The surface that this nanobody comes to cover on Exosporium protein C is made of two helical stretches, the loops around them and a little of a strand.

Target sequence: MKTIEVYTTNDKFVVRTEDFEPALLNKELNNGEITTVLIDYLIISRLDVKRVVVLDEIVDNSVKKVKVSLRNGQSVEIPVEADFDIKFLNAQLNSSSVTTVLIGSNIYQKFEVVQVVLIKEEPKEPEQPPVTEPEQPTDPVTPPTTEETPGTTEQL

Starting nanobody: QVQLVESGGGLVQAGDSLRLSCAASGRINDDYSMAWFRQAPGKEREFVAAIPLIVGTTYYADSVRGRFTISKDNAKNTVNLRMNSLKSEDTAIYYCAAARYATSYTPRYAKNYDYWGQGTQVTVSS

All structures and changes in binding here are computational predictions, and none has been checked by experiment. Residues are numbered sequentially along each chain, not by an antibody scheme. Mutations are always in the binder, and each mutant is compared with the parent, the best design so far. The first parent has no reliably modelled position on the target, so its residues have no contacts to describe.

## Position 111

Would you expect p.Lys111Arg, in the binder's CDR3 loop, to destabilise the complex?

No, predicted stability stays about the same, and the parent is kept. The swap preserves a positive charge, and the binder still finds no definite position.

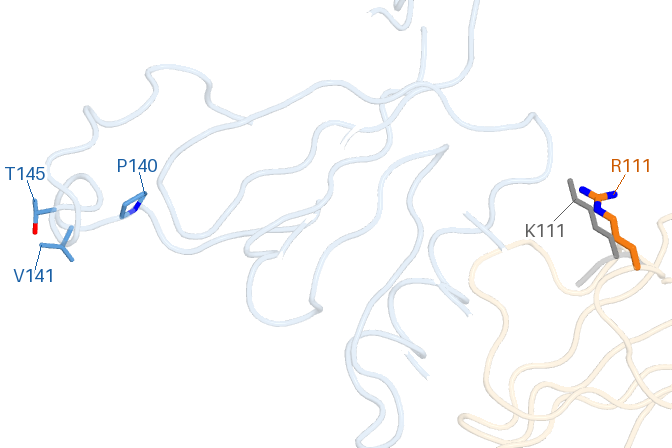
Close-up of p.Lys111Arg with target Pro140, Val141 and Thr145, showing, as in all close-ups, the old side chain in gray, the new one in orange and target residues in blue. Only one of the repeated predictions is pictured each time, with dashes for its possible hydrogen bonds; a bond that most other predictions lack is treated as absent in the text.

## Position 104

The mutation p.Ser104Tyr puts a large aromatic ring into CDR3. True or false: mutant and parent bind about equally?

True, as predicted, so the parent stays. Tyrosine offers more surface for packing, but no dependable binding arrangement emerges.

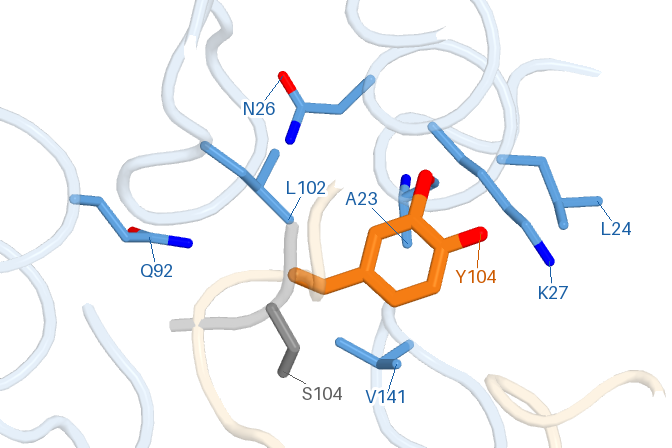
Close-up of p.Ser104Tyr with target residues including Ala23, Leu24, Lys27 and Gln92.

## Position 103

Hypothetically, would p.Thr103Ile, which trades a CDR3 hydroxyl for hydrocarbon, make binding worse or better?

Neither, according to the prediction. The binder's placement remains uncertain, and the mutation is not kept.

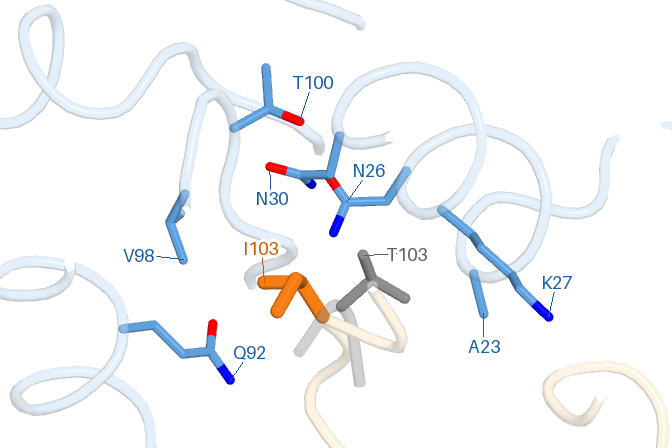
Close-up of p.Thr103Ile with target residues including Asn26, Lys27, Asn30 and Gln92.

## Positions 59, 105, 108 and 114

Is the nanobody a worse binder after p.Tyr59Ile + p.Tyr105Phe + p.Arg108Lys + p.Asp114Asn, the first in CDR2 and the rest in CDR3?

Yes, it is predicted to bind worse and is dropped. Two hydroxyls and a negative charge disappear, but without a trustworthy complex the loss cannot be traced to any one change.

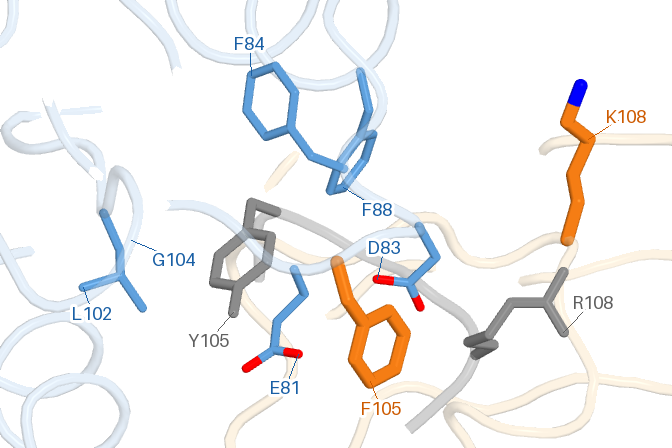
Close-up of p.Tyr105Phe + p.Arg108Lys with target residues including Glu81, Asp83, Phe88 and Leu102.

## Position 104 again

What verdict describes the effect on binding of p.Ser104Arg, which adds a long, positive side chain to CDR3?

Decline, in the prediction, and the parent stands. Tyrosine was tolerated here, so charge may matter more than size, though there are no reliable contacts to support that.

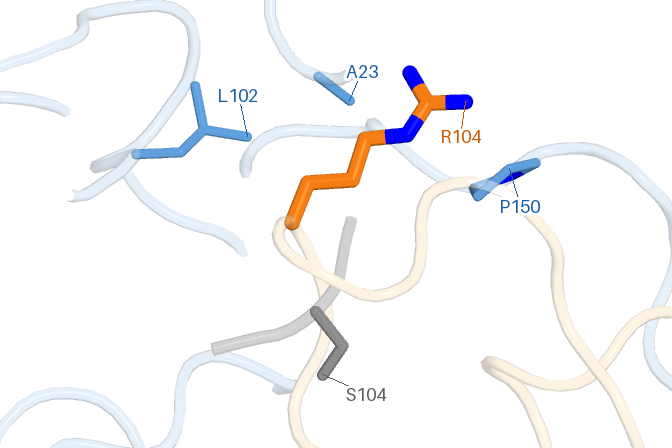
Close-up of p.Ser104Arg with target Ala23, Leu102 and Pro150, the old binder overlaid on the new pose.

## Positions 52, 59, 104 and 114

Would you expect p.Pro52Ile + p.Tyr59Met in CDR2, together with p.Ser104Glu + p.Asp114Lys in CDR3, to destabilise the complex?

Yes, the complex is predicted to be less stable, and the mutant is discarded. It loses a rigid proline and rearranges charges, but its placement is too uncertain to show which matters.

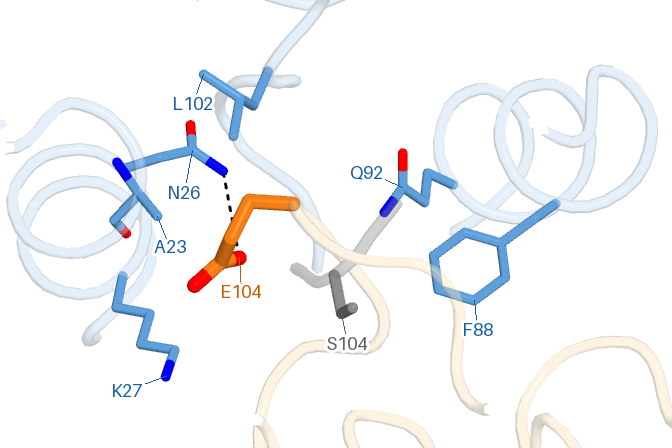
Close-up of p.Ser104Glu with target residues including Lys27, Phe88, Gln92 and Leu102.

## Positions 105, 108, 112 and 113

The set p.Tyr105Trp + p.Arg108Leu + p.Asn112Arg + p.Tyr113Phe moves a positive charge along CDR3 and alters two aromatic rings. True or false: it binds about as well as the parent?

False; predicted binding is worse, so the parent remains. Again no credible complex forms to explain why.

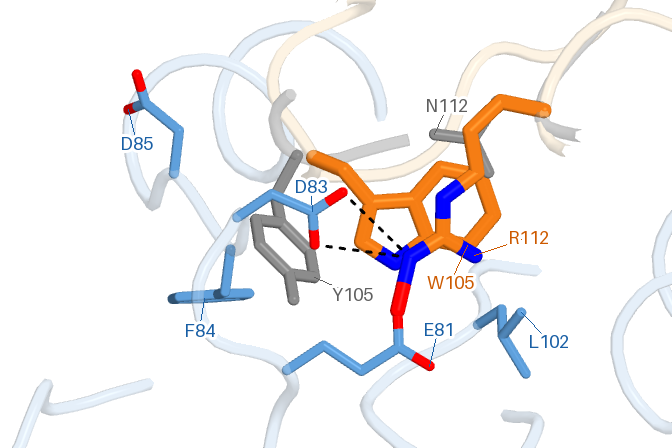
Close-up of p.Tyr105Trp + p.Asn112Arg with target Glu81, Asp83, Phe84, Asp85 and Leu102, the old binder overlaid on the new pose.

## Positions 103, 105, 109 and 114

Would p.Thr103Gln + p.Tyr105Arg + p.Tyr109Asp + p.Asp114Phe, all in CDR3, make binding worse or better?

Worse, by prediction, and none is kept. Replacing two tyrosines with charged residues could cost packing, but the binder has no settled position in which to check this.

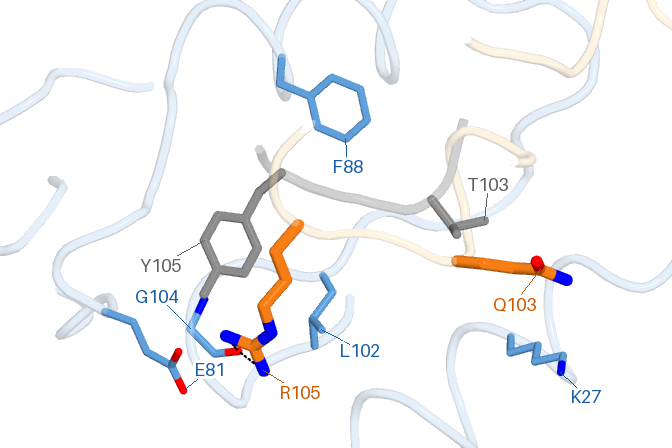
Close-up of p.Thr103Gln + p.Tyr105Arg with target residues including Lys27, Glu81 and Phe88, the old binder overlaid on the new pose.

## Positions 101, 104, 109 and 114

Does the nanobody bind worse after p.Tyr101Phe + p.Ser104Leu + p.Tyr109Leu + p.Asp114Pro, which make CDR3 more hydrophobic?

Yes, its computed binding is weaker, and the parent is retained. This extra hydrophobicity does not anchor the binder, and the four effects cannot be separated.

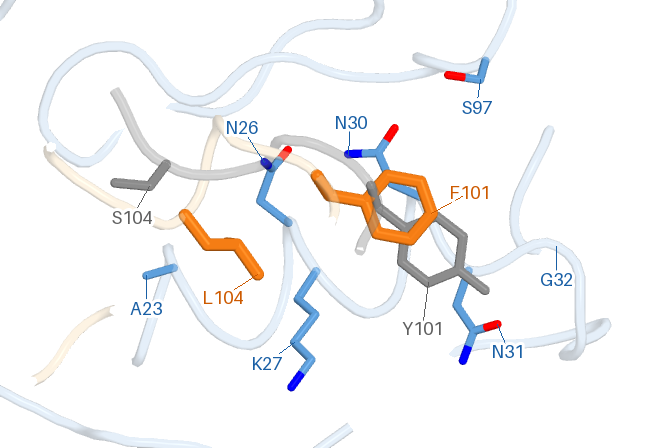
Close-up of p.Tyr101Phe + p.Ser104Leu with target residues including Asn26, Lys27, Asn30 and Ser97.

## Position 99

What verdict sums up the effect of p.Ala99Asp, which places a negative charge near the start of CDR3?

Improvement, as modelled, and this mutant becomes the parent. The binder now takes up a definite position, with its Asp99 forming a salt bridge to Lys27 in a target helix. That charge pair, which alanine cannot make, probably helps fix the loop in place.

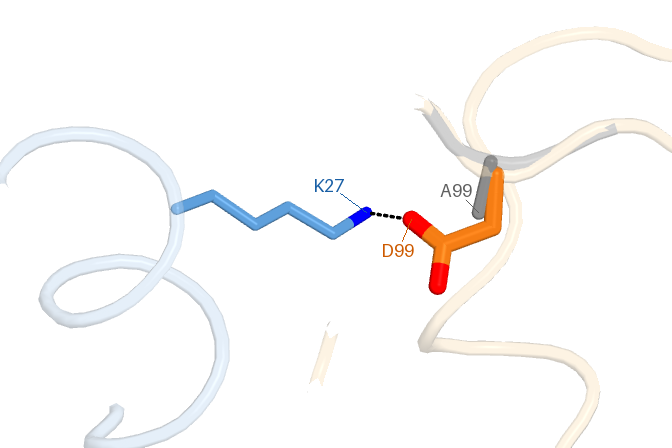
Close-up of p.Ala99Asp with target Lys27, the old binder overlaid on the new pose.

## Positions 33, 57, 102 and 112

In the parent, Ser33 in CDR1 has no steady target contact, and Thr57 in CDR2 grazes target Asp85. In CDR3, the backbones of Ala102 and Asn112 hydrogen-bond to target Gln92 and Lys27, respectively. Would you expect p.Ser33Thr + p.Thr57Ser + p.Ala102Gly + p.Asn112Tyr to destabilise the complex?

No, the complex is predicted to be more stable, and all four pass into the new parent. Binder Tyr112 keeps the backbone bond to Lys27 and rests against target Ala23 and Leu24, a hydrophobic patch suited to a ring. Binder Ser57 hydrogen-bonds to Asp85, and Thr33 brushes target Phe88. Gly102 loses the backbone bond and only skims Phe88 and Gln92.

Elsewhere, binder Tyr105 exchanges its packing on target Phe88 for target Gly104, and binder Thr106 leaves target Glu81. The added packing and hydrogen bond plausibly outweigh the losses, but no single mutation can take the credit.

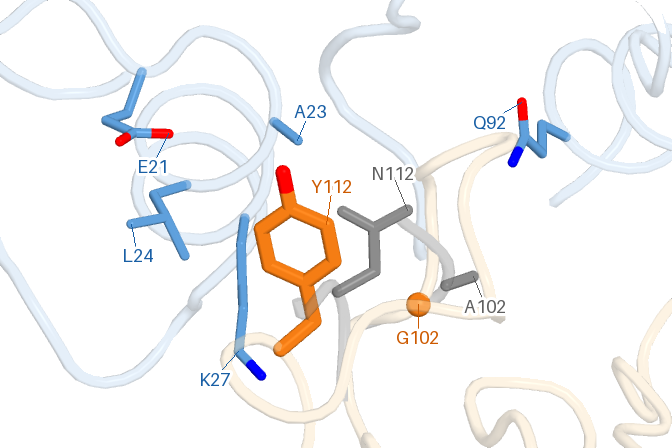
Close-up of p.Ala102Gly + p.Asn112Tyr with target Glu21, Ala23, Leu24, Lys27 and Gln92.

## Positions 33, 102, 105 and 112

Binder Thr33 and Gly102 touch the target only lightly. Tyr105 lies against target Glu81, Leu102 and Gly104, hydrogen-bonding to the backbone of the last, while Tyr112 covers Ala23 and Leu24 and bonds to Lys27. True or false: p.Thr33Met + p.Gly102Ser + p.Tyr105Glu + p.Tyr112Glu binds about as well as the parent?

False; it is predicted to bind far worse and is discarded. The binder no longer has a reliable position. Glutamates are probably poor substitutes for rings on hydrophobic patches, especially near acidic target Glu81 and Glu21, although the other two mutations may contribute.

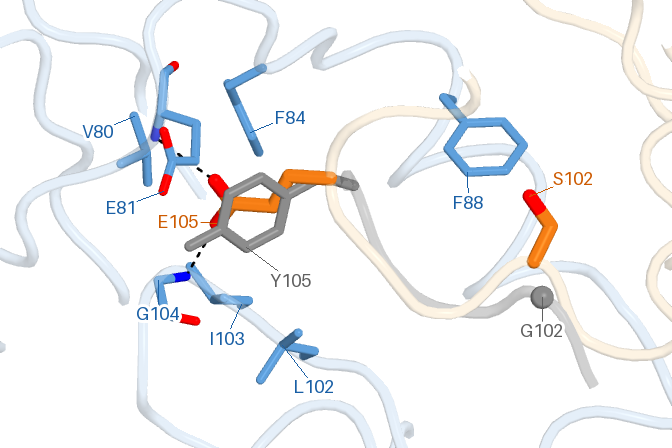
Close-up of p.Gly102Ser + p.Tyr105Glu with target residues including Glu81, Phe88, Leu102 and Gly104.

## Position 33

Binder Thr33 just reaches target Phe88. Would p.Thr33Met alone make binding worse or better?

Worse, the prediction says, so threonine stays. Methionine does pack against Phe88, but the binder shifts. Its Ser57 gains a backbone hydrogen bond to target Asp85, and its Tyr59 swaps a bond to Asp85 for one to the backbone of target Asp83. Binder Val55 comes off Phe88, and Arg100 loses its salt bridge to target Glu33. The longer side chain seems to win one contact by disturbing others. The drop is smaller than in the previous mutant, suggesting that its other mutations also did harm.

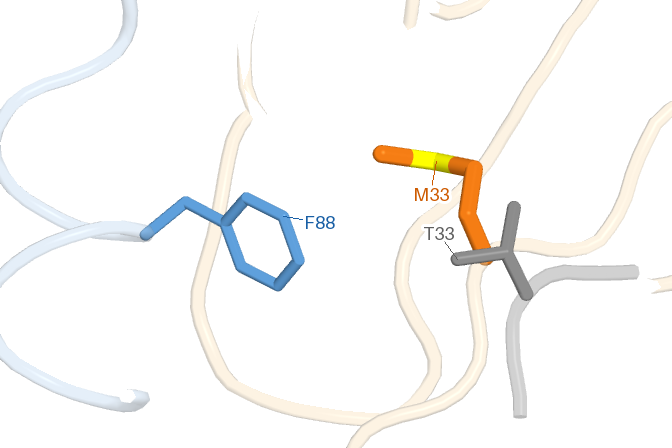
Close-up of p.Thr33Met with target Phe88.

## Position 52

Binder Pro52 in CDR2 sits against target Phe88. Is the nanobody a worse binder after p.Pro52Glu?

Yes, it is predicted to bind worse, and proline is retained. Glu52 still packs on Phe88 but brings its negative charge close to target Asp85. The binder shifts, and its Tyr105 loses its packing on target Gly104. Repulsion may contribute, as may the loss of proline's rigid ring.

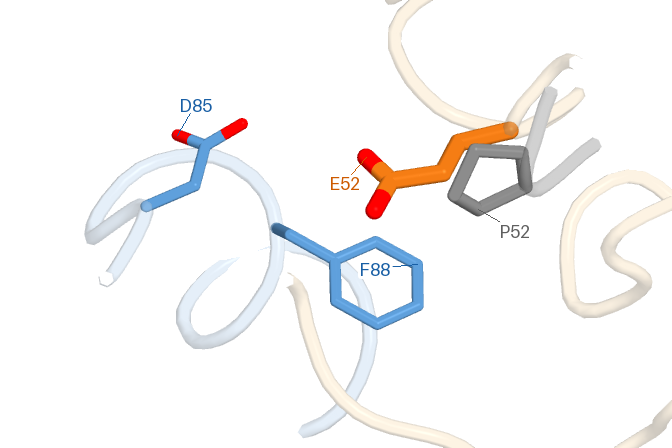
Close-up of p.Pro52Glu with target Asp85 and Phe88.

## Position 54

Binder Ile54 in CDR2 packs against Phe88 and Ala91 on a target helix. What verdict describes the effect of p.Ile54Val?

Decline, as computed, so the parent is unchanged. Valine touches the same two residues, and the contacts alone do not explain the loss. Being one carbon smaller, it may fill the space less snugly.

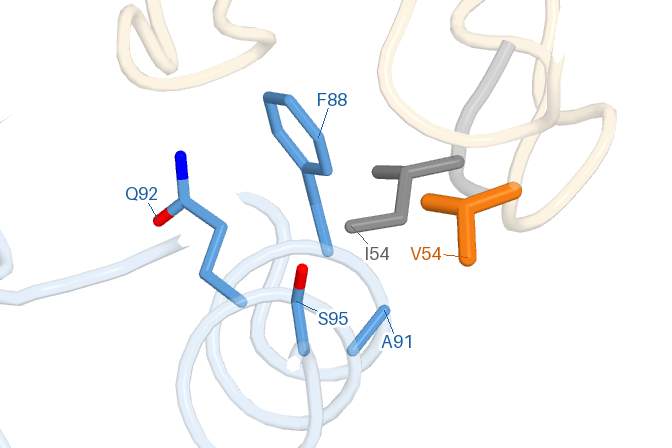
Close-up of p.Ile54Val with target Phe88, Ala91, Gln92 and Ser95.

## Position 52 again

Would you expect p.Pro52Ser, which sets a small, uncharged residue where proline meets target Phe88, to destabilise the complex?

Yes, the modelled complex is less stable, and the mutant is dropped. Serine keeps the Phe88 contact and carries no charge, so repulsion cannot be the general explanation at this position. Both replacements probably lack proline's nonpolar ring and its hold on the shape of CDR2.

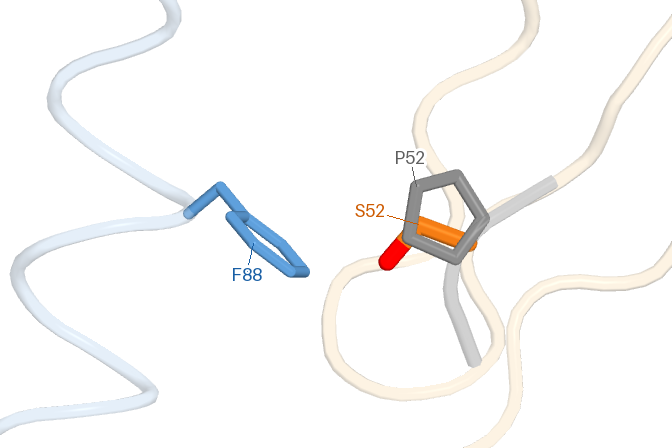
Close-up of p.Pro52Ser with target Phe88.

## Position 103 again

Binder Thr103 in CDR3 packs against target Asn30, and p.Thr103Ser removes one methyl group from it. True or false: mutant and parent bind about equally?

False; the mutant is predicted to bind far better and becomes the parent. Ser103 itself only grazes target Phe88 and Leu102, but the binder repositions. Its Tyr101 now hydrogen-bonds to the backbone of target Ser97 and packs on Val98, while its Ser104 packs on target Phe84. Binder Tyr59 loses its bond to Asp85, Arg100 its salt bridge to Glu33, and Tyr101 its contact with target Asn31. The smaller, unbranched side chain probably lets CDR3 settle so that its neighbours fit better.

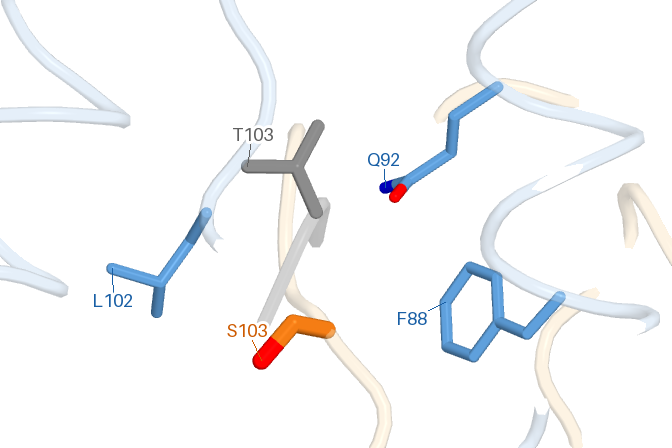
Close-up of p.Thr103Ser with target Phe88, Gln92 and Leu102, the old binder overlaid on the new pose.

## What the target wants

The best design overall carries p.Ser33Thr + p.Thr57Ser + p.Ala99Asp + p.Ala102Gly + p.Thr103Ser + p.Asn112Tyr. It is predicted to bind far better than the starting nanobody, through a confidently modelled interface.

Final sequence: QVQLVESGGGLVQAGDSLRLSCAASGRINDDYTMAWFRQAPGKEREFVAAIPLIVGSTYYADSVRGRFTISKDNAKNTVNLRMNSLKSEDTAIYYCAADRYGSSYTPRYAKYYDYWGQGTQVTVSS

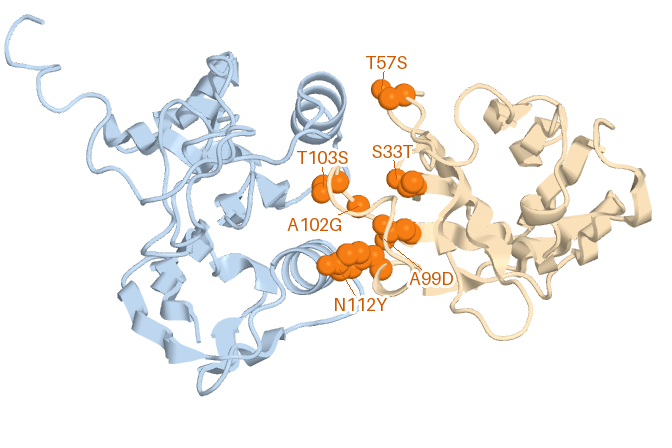
The whole final complex, with the target in pale blue, the binder in pale orange and side chains that differ from the start as orange spheres.

The predictions favor complementary charges. Binder Asp99 and Asp114 both pair with target Lys27, while binder Arg108 and Lys111 pair with target Asp83 and Glu21. Of these, only Asp99 has a benefit shown in isolation.

They also favor nonpolar cover for target Phe88, supplied by binder Pro52, Ile54 and Val55, and aromatic rings along CDR3. Tyr101 lies on target Lys27, Asn30 and Val98, Tyr105 on Glu81 and Leu102, and Tyr112 on Ala23 and Leu24.

Small residues complete the modelled fit. Binder Ser57 hydrogen-bonds to target Asp85, Ser104 to the backbone of Asp83 and Asp85, Asp31 to Ser97, and the Gly102 backbone to Gln92. Serine is preferred to threonine at binder position 103.

The predictions argue against methionine at binder position 33, replacing Pro52, shortening Ile54 and arginine at 104. Less certainly, since those mutations came in groups, they also discourage putting charged residues in place of the CDR3 tyrosines.